Designing a minibinder for a PepSY-like protein

The target is a beta-lactamase-inhibitor-like, PepSY-like protein from Bacteroidota, or possibly one domain of it.

Target sequence: MKKIFLGLLAATVLWSCNFLNKGYQDSESFKELKEELIKKFGKDAYYTSFTIANDKNATIVSVTETDNPSSLKMAEWMKLNGVWKQNADVTLEVSEGSKAEDFMFQLDKTMNMELLGKLVDEAKQKVISEKNIKEVNVKMVSFSAPDDGDFSHAQYYIIIEPKQGGTDFKFSYNLDGTLAKFDY

Starting binder: DEDDDDEIEEIIEEIVDELLPMVLDRRGVIRERRRERNENGGSPVRRHYPNDSEEQLRKFLYDFVKEEA

Every structure and every verdict on binding here comes from a prediction, and none from a measurement.

1. What does R26H/E67W do to the starting binder, our first template? Predicted affinity is about unchanged. In the first helix, R26 lies against target M140, S142 and Y157, whereas histidine turns to S49, F50 and T51, hydrogen-bonding to the last. In the second helix, W67 gives up a salt bridge to target K85 and finds no lasting partner. Gains and losses may cancel, and the template stays.

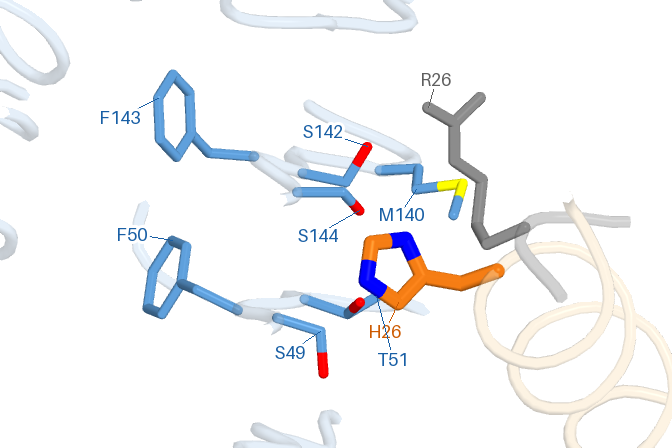
R26H near target S49, T51 and M140, with the old side chain gray, the new one orange and target residues blue. Each close-up shows one of several predicted models, with close polar atoms joined by dashes; the description keeps to bonds found in a majority of the models.

2. How does L19R fare in the first helix? It is predicted to bind worse. The leucine rests against target A53, N54, D55 and I60, a partly nonpolar patch that plausibly suits it better than a long, charged side chain. The new complex cannot be placed reliably, so this explanation is tentative. L19 remains.

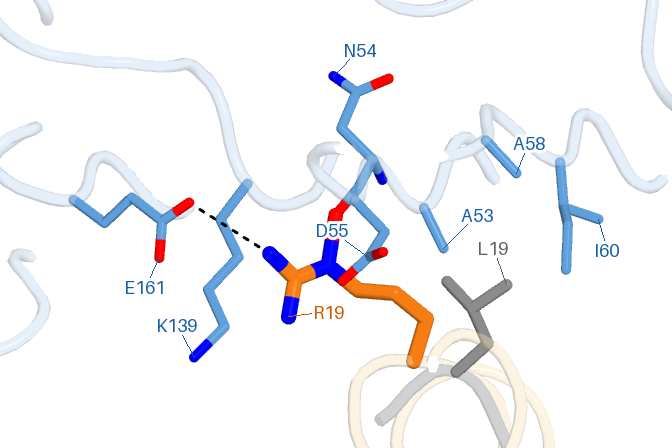
L19R with target A53, N54, D55 and I60.

3. What about reversing a charge with R26E? Predicted affinity increases greatly. Leaving the arginine's site by target M140, S142 and Y157, glutamate lies against T51 and A53 and hydrogen-bonds to S62 and the A53 backbone. These neutral donors suit a carboxylate, which may explain the gain. The binder also resettles, bringing its I15 to target W15 and its L19 to target L80. This becomes the template.

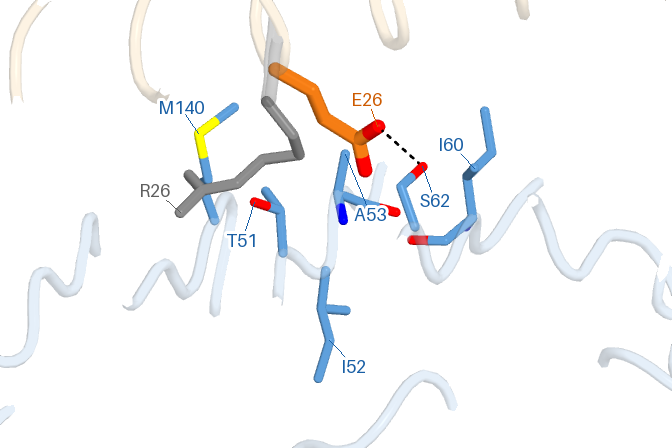
R26E with target T51, A53, S62 and M140, the old binder overlaid on the new pose.

4. Next is D1N/H48T: what follows? The calculation strongly disfavors it. Binder residue 1 has no lasting target contact in either form. In the binder's strand, T48 preserves the backbone pairing with target T91 but loses the histidine's packing against T91 and E93 and its hydrogen bond to E93. That is the likelier cause, though the swaps are not tested apart. Neither is kept.

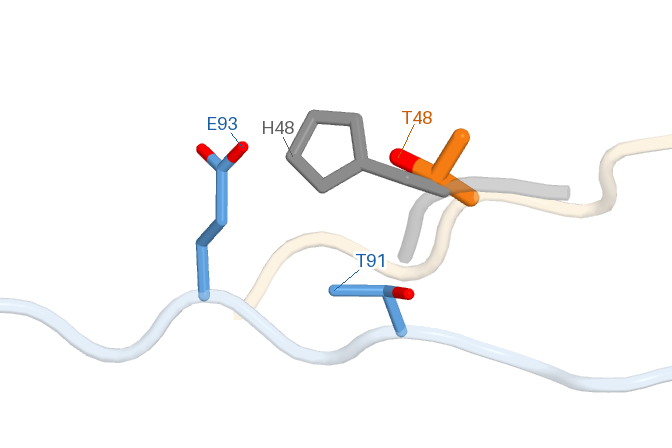
H48T with target T91 and E93.

5. Where does E36A/P44V take the design? It is predicted to bind much worse and is dropped. Helix position 36 stays clear of the target before and after. Just ahead of the strand, V44 retains the backbone bonds to target S95 but lacks the proline's contact with F103 and D148, and the binder shifts. Proline's rigid ring may help position the strand, although E36A could contribute to the loss.

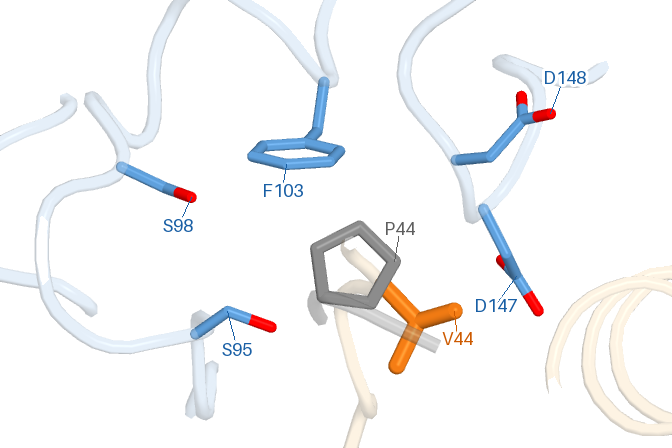
P44V with target S95, F103 and D148.

6. What happens with R33F/Y49K? This design is predicted to bind better and becomes the template. In the first helix, F33 forgoes the arginine's hydrogen bond to target Q155 but stays against Y157, a natural partner for an aromatic ring. Just past the strand, K49 keeps the tyrosine's contact with target V90, adds A88 and forms a salt bridge with E76. Either swap, or both, may supply the gain.

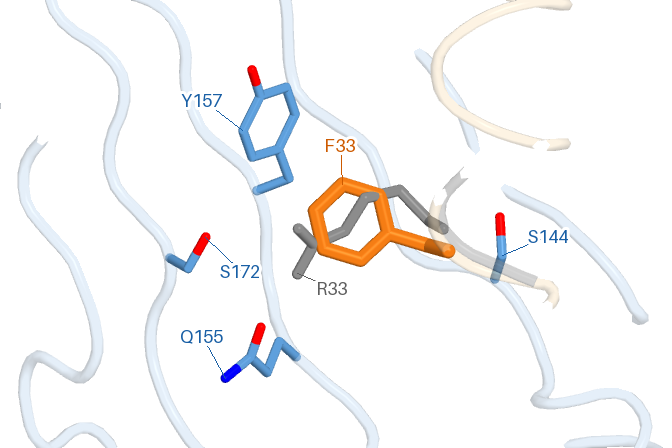
R33F with target Q155 and Y157.

7. How does the first helix take D25F/I30H? Predicted affinity decreases sharply. D25 only grazes target M140, while phenylalanine reaches K139, M140 and I159. H30 loses the isoleucine's contact with target S49 and merely brushes S144. Between them, binder E26 loses its hold on target A53, including the backbone hydrogen bond. The new nonpolar contact may come at the expense of that anchor, and the template stands.

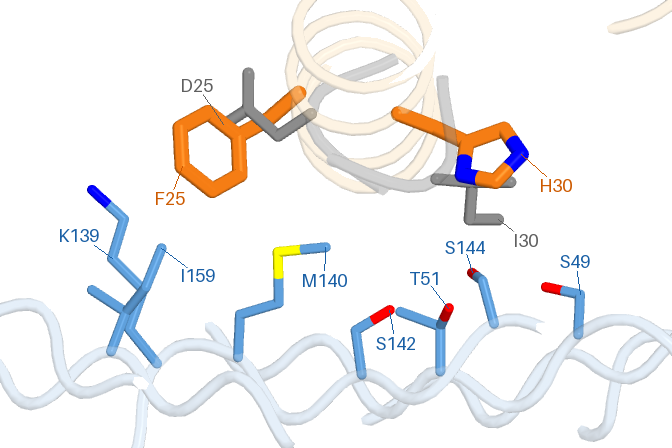
D25F/I30H with target S49, K139, M140, S144 and I159.

8. What comes of exchanging acids in D4E/E26D? The pair is heavily disfavored by the calculation. Binder position 4 hardly meets the target either way. D26 still lies by target T51 and A53, and now M140, but the hydrogen bonds to S62 and the A53 backbone are gone. Aspartate is one carbon shorter and probably cannot reach them, suggesting that length matters as well as charge. Both swaps are discarded.

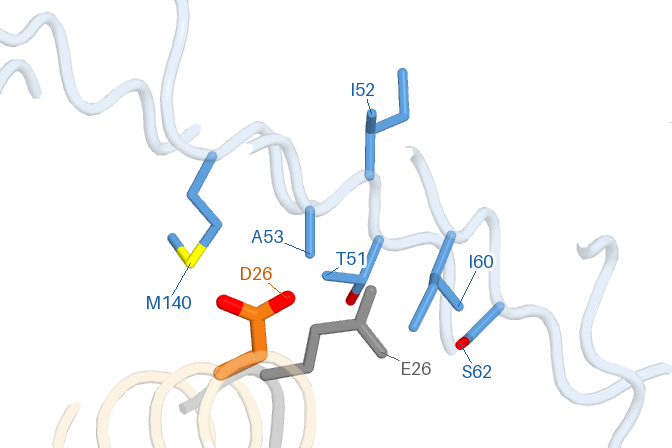
E26D with target T51, A53, S62 and M140.

9. In the second helix, what is the effect of F60S/L61M? The binder is predicted to bind far worse. F60 covers target M78, K85, Q86 and N87, while serine only skims K85. M61 meets target M78 more fully than leucine does, but the binder moves. Losing the broad ring is a plausible cause, though this step cannot separate the swaps. The template is unchanged.

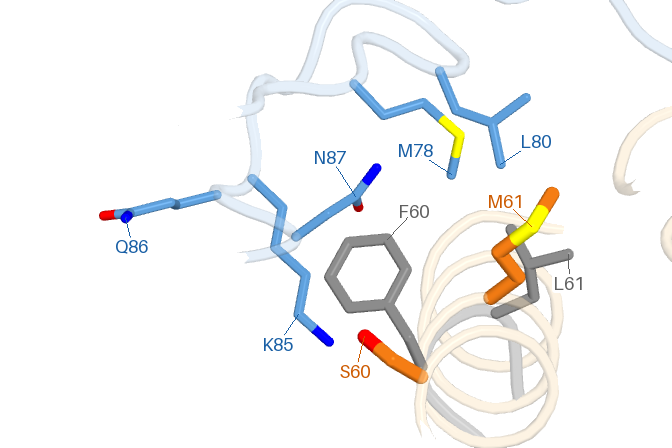
F60S/L61M with target M78, L80, K85, Q86 and N87.

10. And R47K, in the strand? Predicted affinity decreases steeply, so R47 stays. Lysine still lies against target T48 and L92, but the salt bridge to D147 disappears, and new contacts elsewhere do not compensate. Arginine's longer reach and broad guanidinium group probably engage that aspartate in a way lysine cannot.

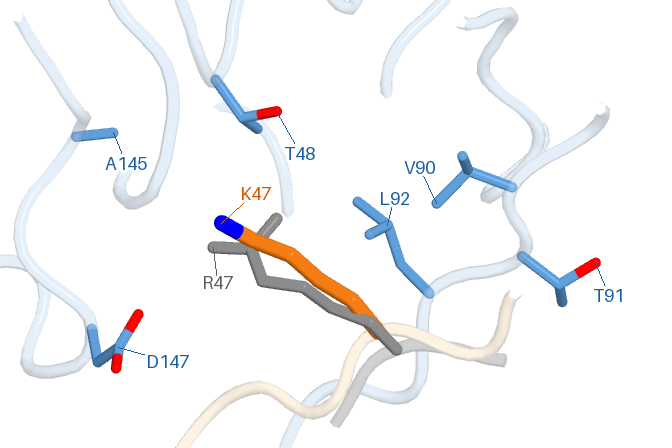
R47K with target T48, L92 and D147.

11. What does R34Y/L61K bring? The calculation disfavors it by a wide margin. In the first helix, R34 contacts target D147 and shares a backbone hydrogen bond with it, whereas tyrosine goes to Y157, S172 and K181. K61 loses the leucine's light touch on target M78 and L80. The binder is displaced, its I15 leaving target W15. Either swap could be responsible, and neither is carried forward.

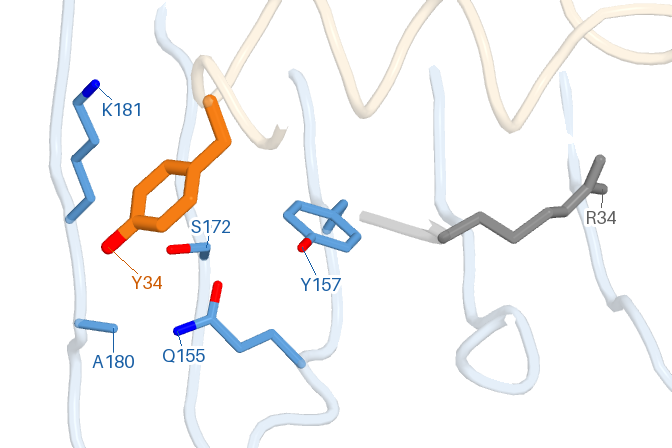
R34Y with target Y157, S172 and K181, the old binder overlaid on the new pose.

12. How does the second helix respond to L57Y/E68L? Predicted affinity increases, giving a new template. L57 scarcely reaches target M78, while tyrosine rests against it and hydrogen-bonds to E76. L68 gives up a salt bridge to target K85, keeps V83 and adds L80. Binder F64 gains contact with target M78 too. Fuller coverage of this nonpolar patch is a reasonable explanation, but the credit belongs to the pair.

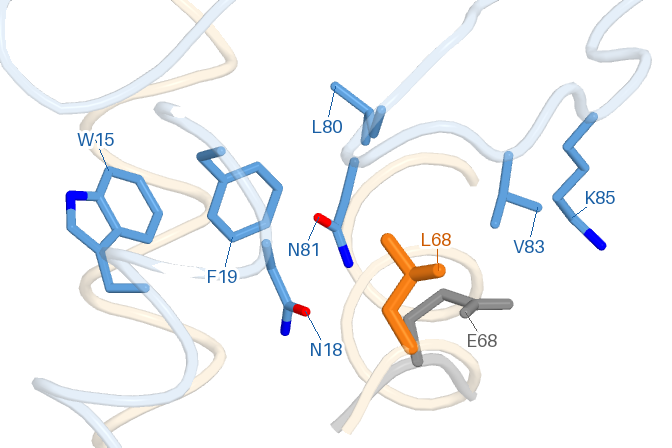
E68L with target L80, V83 and K85.

13. What difference does the extra carbon of V29L make? The design is predicted to bind worse, and valine stays. Both side chains reach from the first helix to target M140 and Y157, but with leucine the neighboring binder I30 loses target S49. The larger residue may nudge the helix, though the contacts offer only a thin explanation.

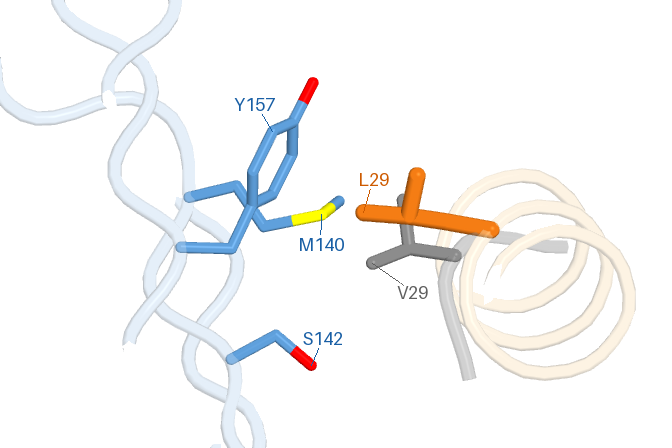
V29L with target M140, S142 and Y157.

14. What is the verdict on E18M/I30Q? The calculation shows no clear preference. M18 removes an acid lying close to target D55, but also loses contact with target W15 and a hydrogen bond to N57. Q30 stays against target S49 and adds a hydrogen bond to T51. These first-helix changes may offset each other or simply matter little. The template is retained.

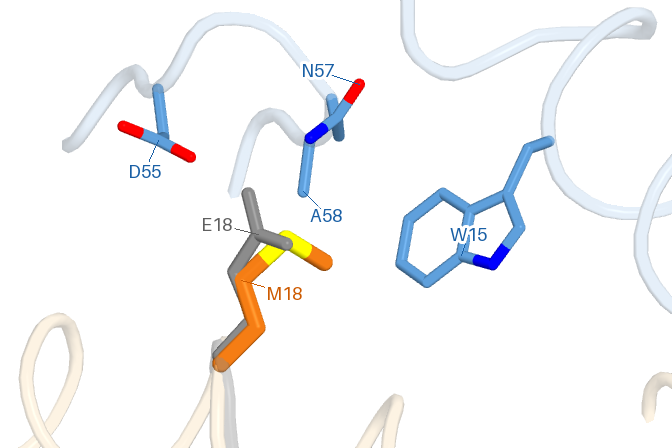
E18M with target W15, D55 and N57.

15. What if the only swap is L61F? It is predicted to bind much worse and is set aside. Leucine lightly touches target M78 and L80, while phenylalanine presses against I60 and M78. The binder shifts, parting its I15 from target W15 and its E18 from target N57. The ring may be winning local contact at the cost of the overall fit.

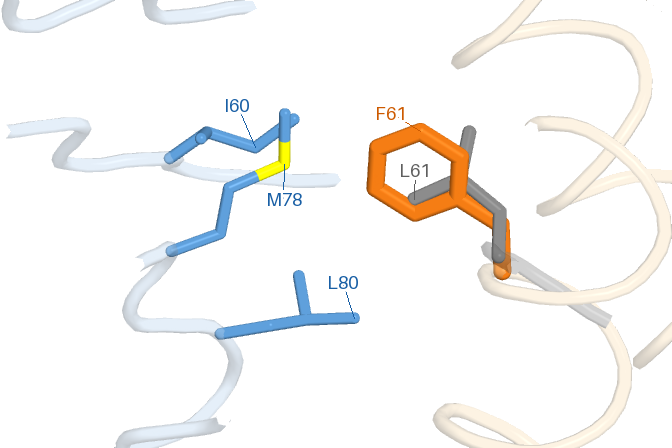
L61F with target I60, M78 and L80.

16. Back in the strand, how does R46K compare? Predicted affinity holds about level, and the template keeps arginine. The salt bridge to target E93 is lost, but the backbone pairing with that residue survives. The main chain seems to do the important work here, in contrast to binder position 47, where the same swap is costly.

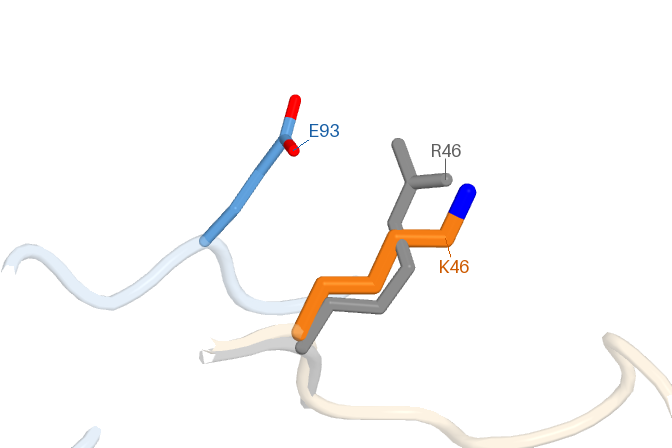
R46K with target E93.

17. What does F60R do on its own? Predicted affinity decreases markedly. Arginine hydrogen-bonds to the backbone of target N87 but gives up the ring's packing across M78, K85, Q86 and N87. The binder moves, and its E26 loses the bonds to target A53 and S62, gaining one to T51. As with serine in step 9, a polar side chain appears unable to replace the aromatic surface. F60 stays.

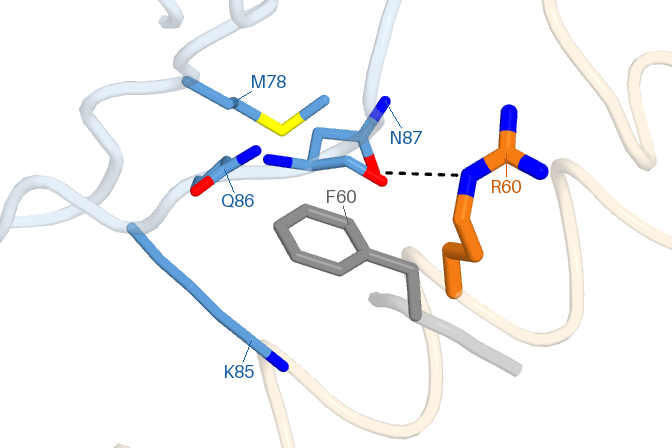
F60R with target M78, K85, Q86 and N87.

18. What results from D25N/L61R? The pair is strongly disfavored by the calculation and is not kept. Binder N25 loses a faint contact with target M140, and R61 no longer touches target M78 or L80. The binder shifts much as in step 15. Every design replacing L61 moves and fares poorly, suggesting that leucine helps seat the binder, though only L61F isolates the position.

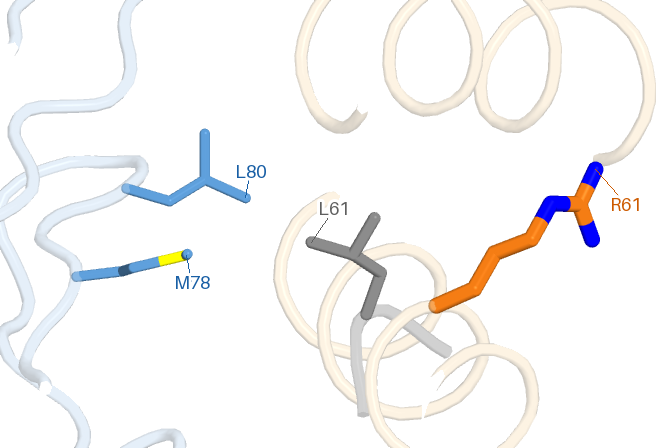
L61R with target M78 and L80.

The best design is the template from step 12, carrying R26E/R33F/Y49K/L57Y/E68L. It is predicted to bind far better than the starting binder, and its interface is modelled with confidence.

Final binder: DEDDDDEIEEIIEEIVDELLPMVLDERGVIREFRRERNENGGSPVRRHKPNDSEEQYRKFLYDFVKELA

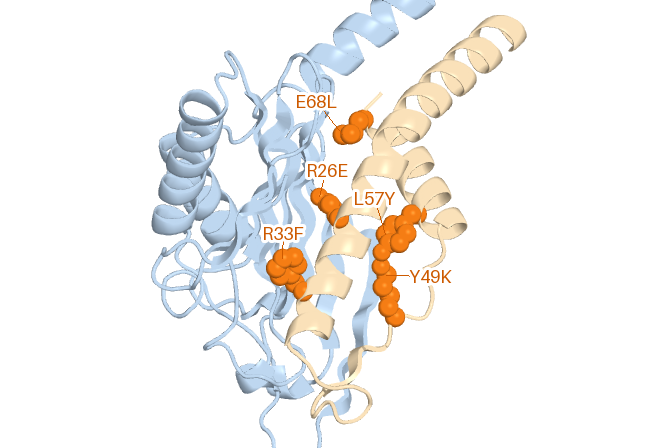
The whole final complex, with the target pale blue, the binder pale orange and side chains that differ from the start as orange spheres.

So what does this target want from a binder? In the first helix, the predictions favor glutamate at 26, long enough to hydrogen-bond to target S62 and the A53 backbone. Around it they favor leucine at 19 by target I60 and L80, and compact valine at 29 by M140 and Y157. F33 against target Y157 and K49 bridging to target E76 are favored as a pair.

Along the strand, the favored designs pair their backbone with target T91, E93 and S95 and use arginine at 47 to reach D147. P44 and H48 look worth keeping, on evidence from paired swaps, while position 46 accepts lysine.

In the second helix, the predictions favor covering target M78, L80 and V83 with nonpolar surface: aromatic F60 and F64, modestly sized L61, and Y57 together with L68. They disfavor shortening E26, trading R47 for lysine, making 19 or 60 charged, and adding bulk at 29 or 61, since a new local contact may not repay a disturbed fit elsewhere.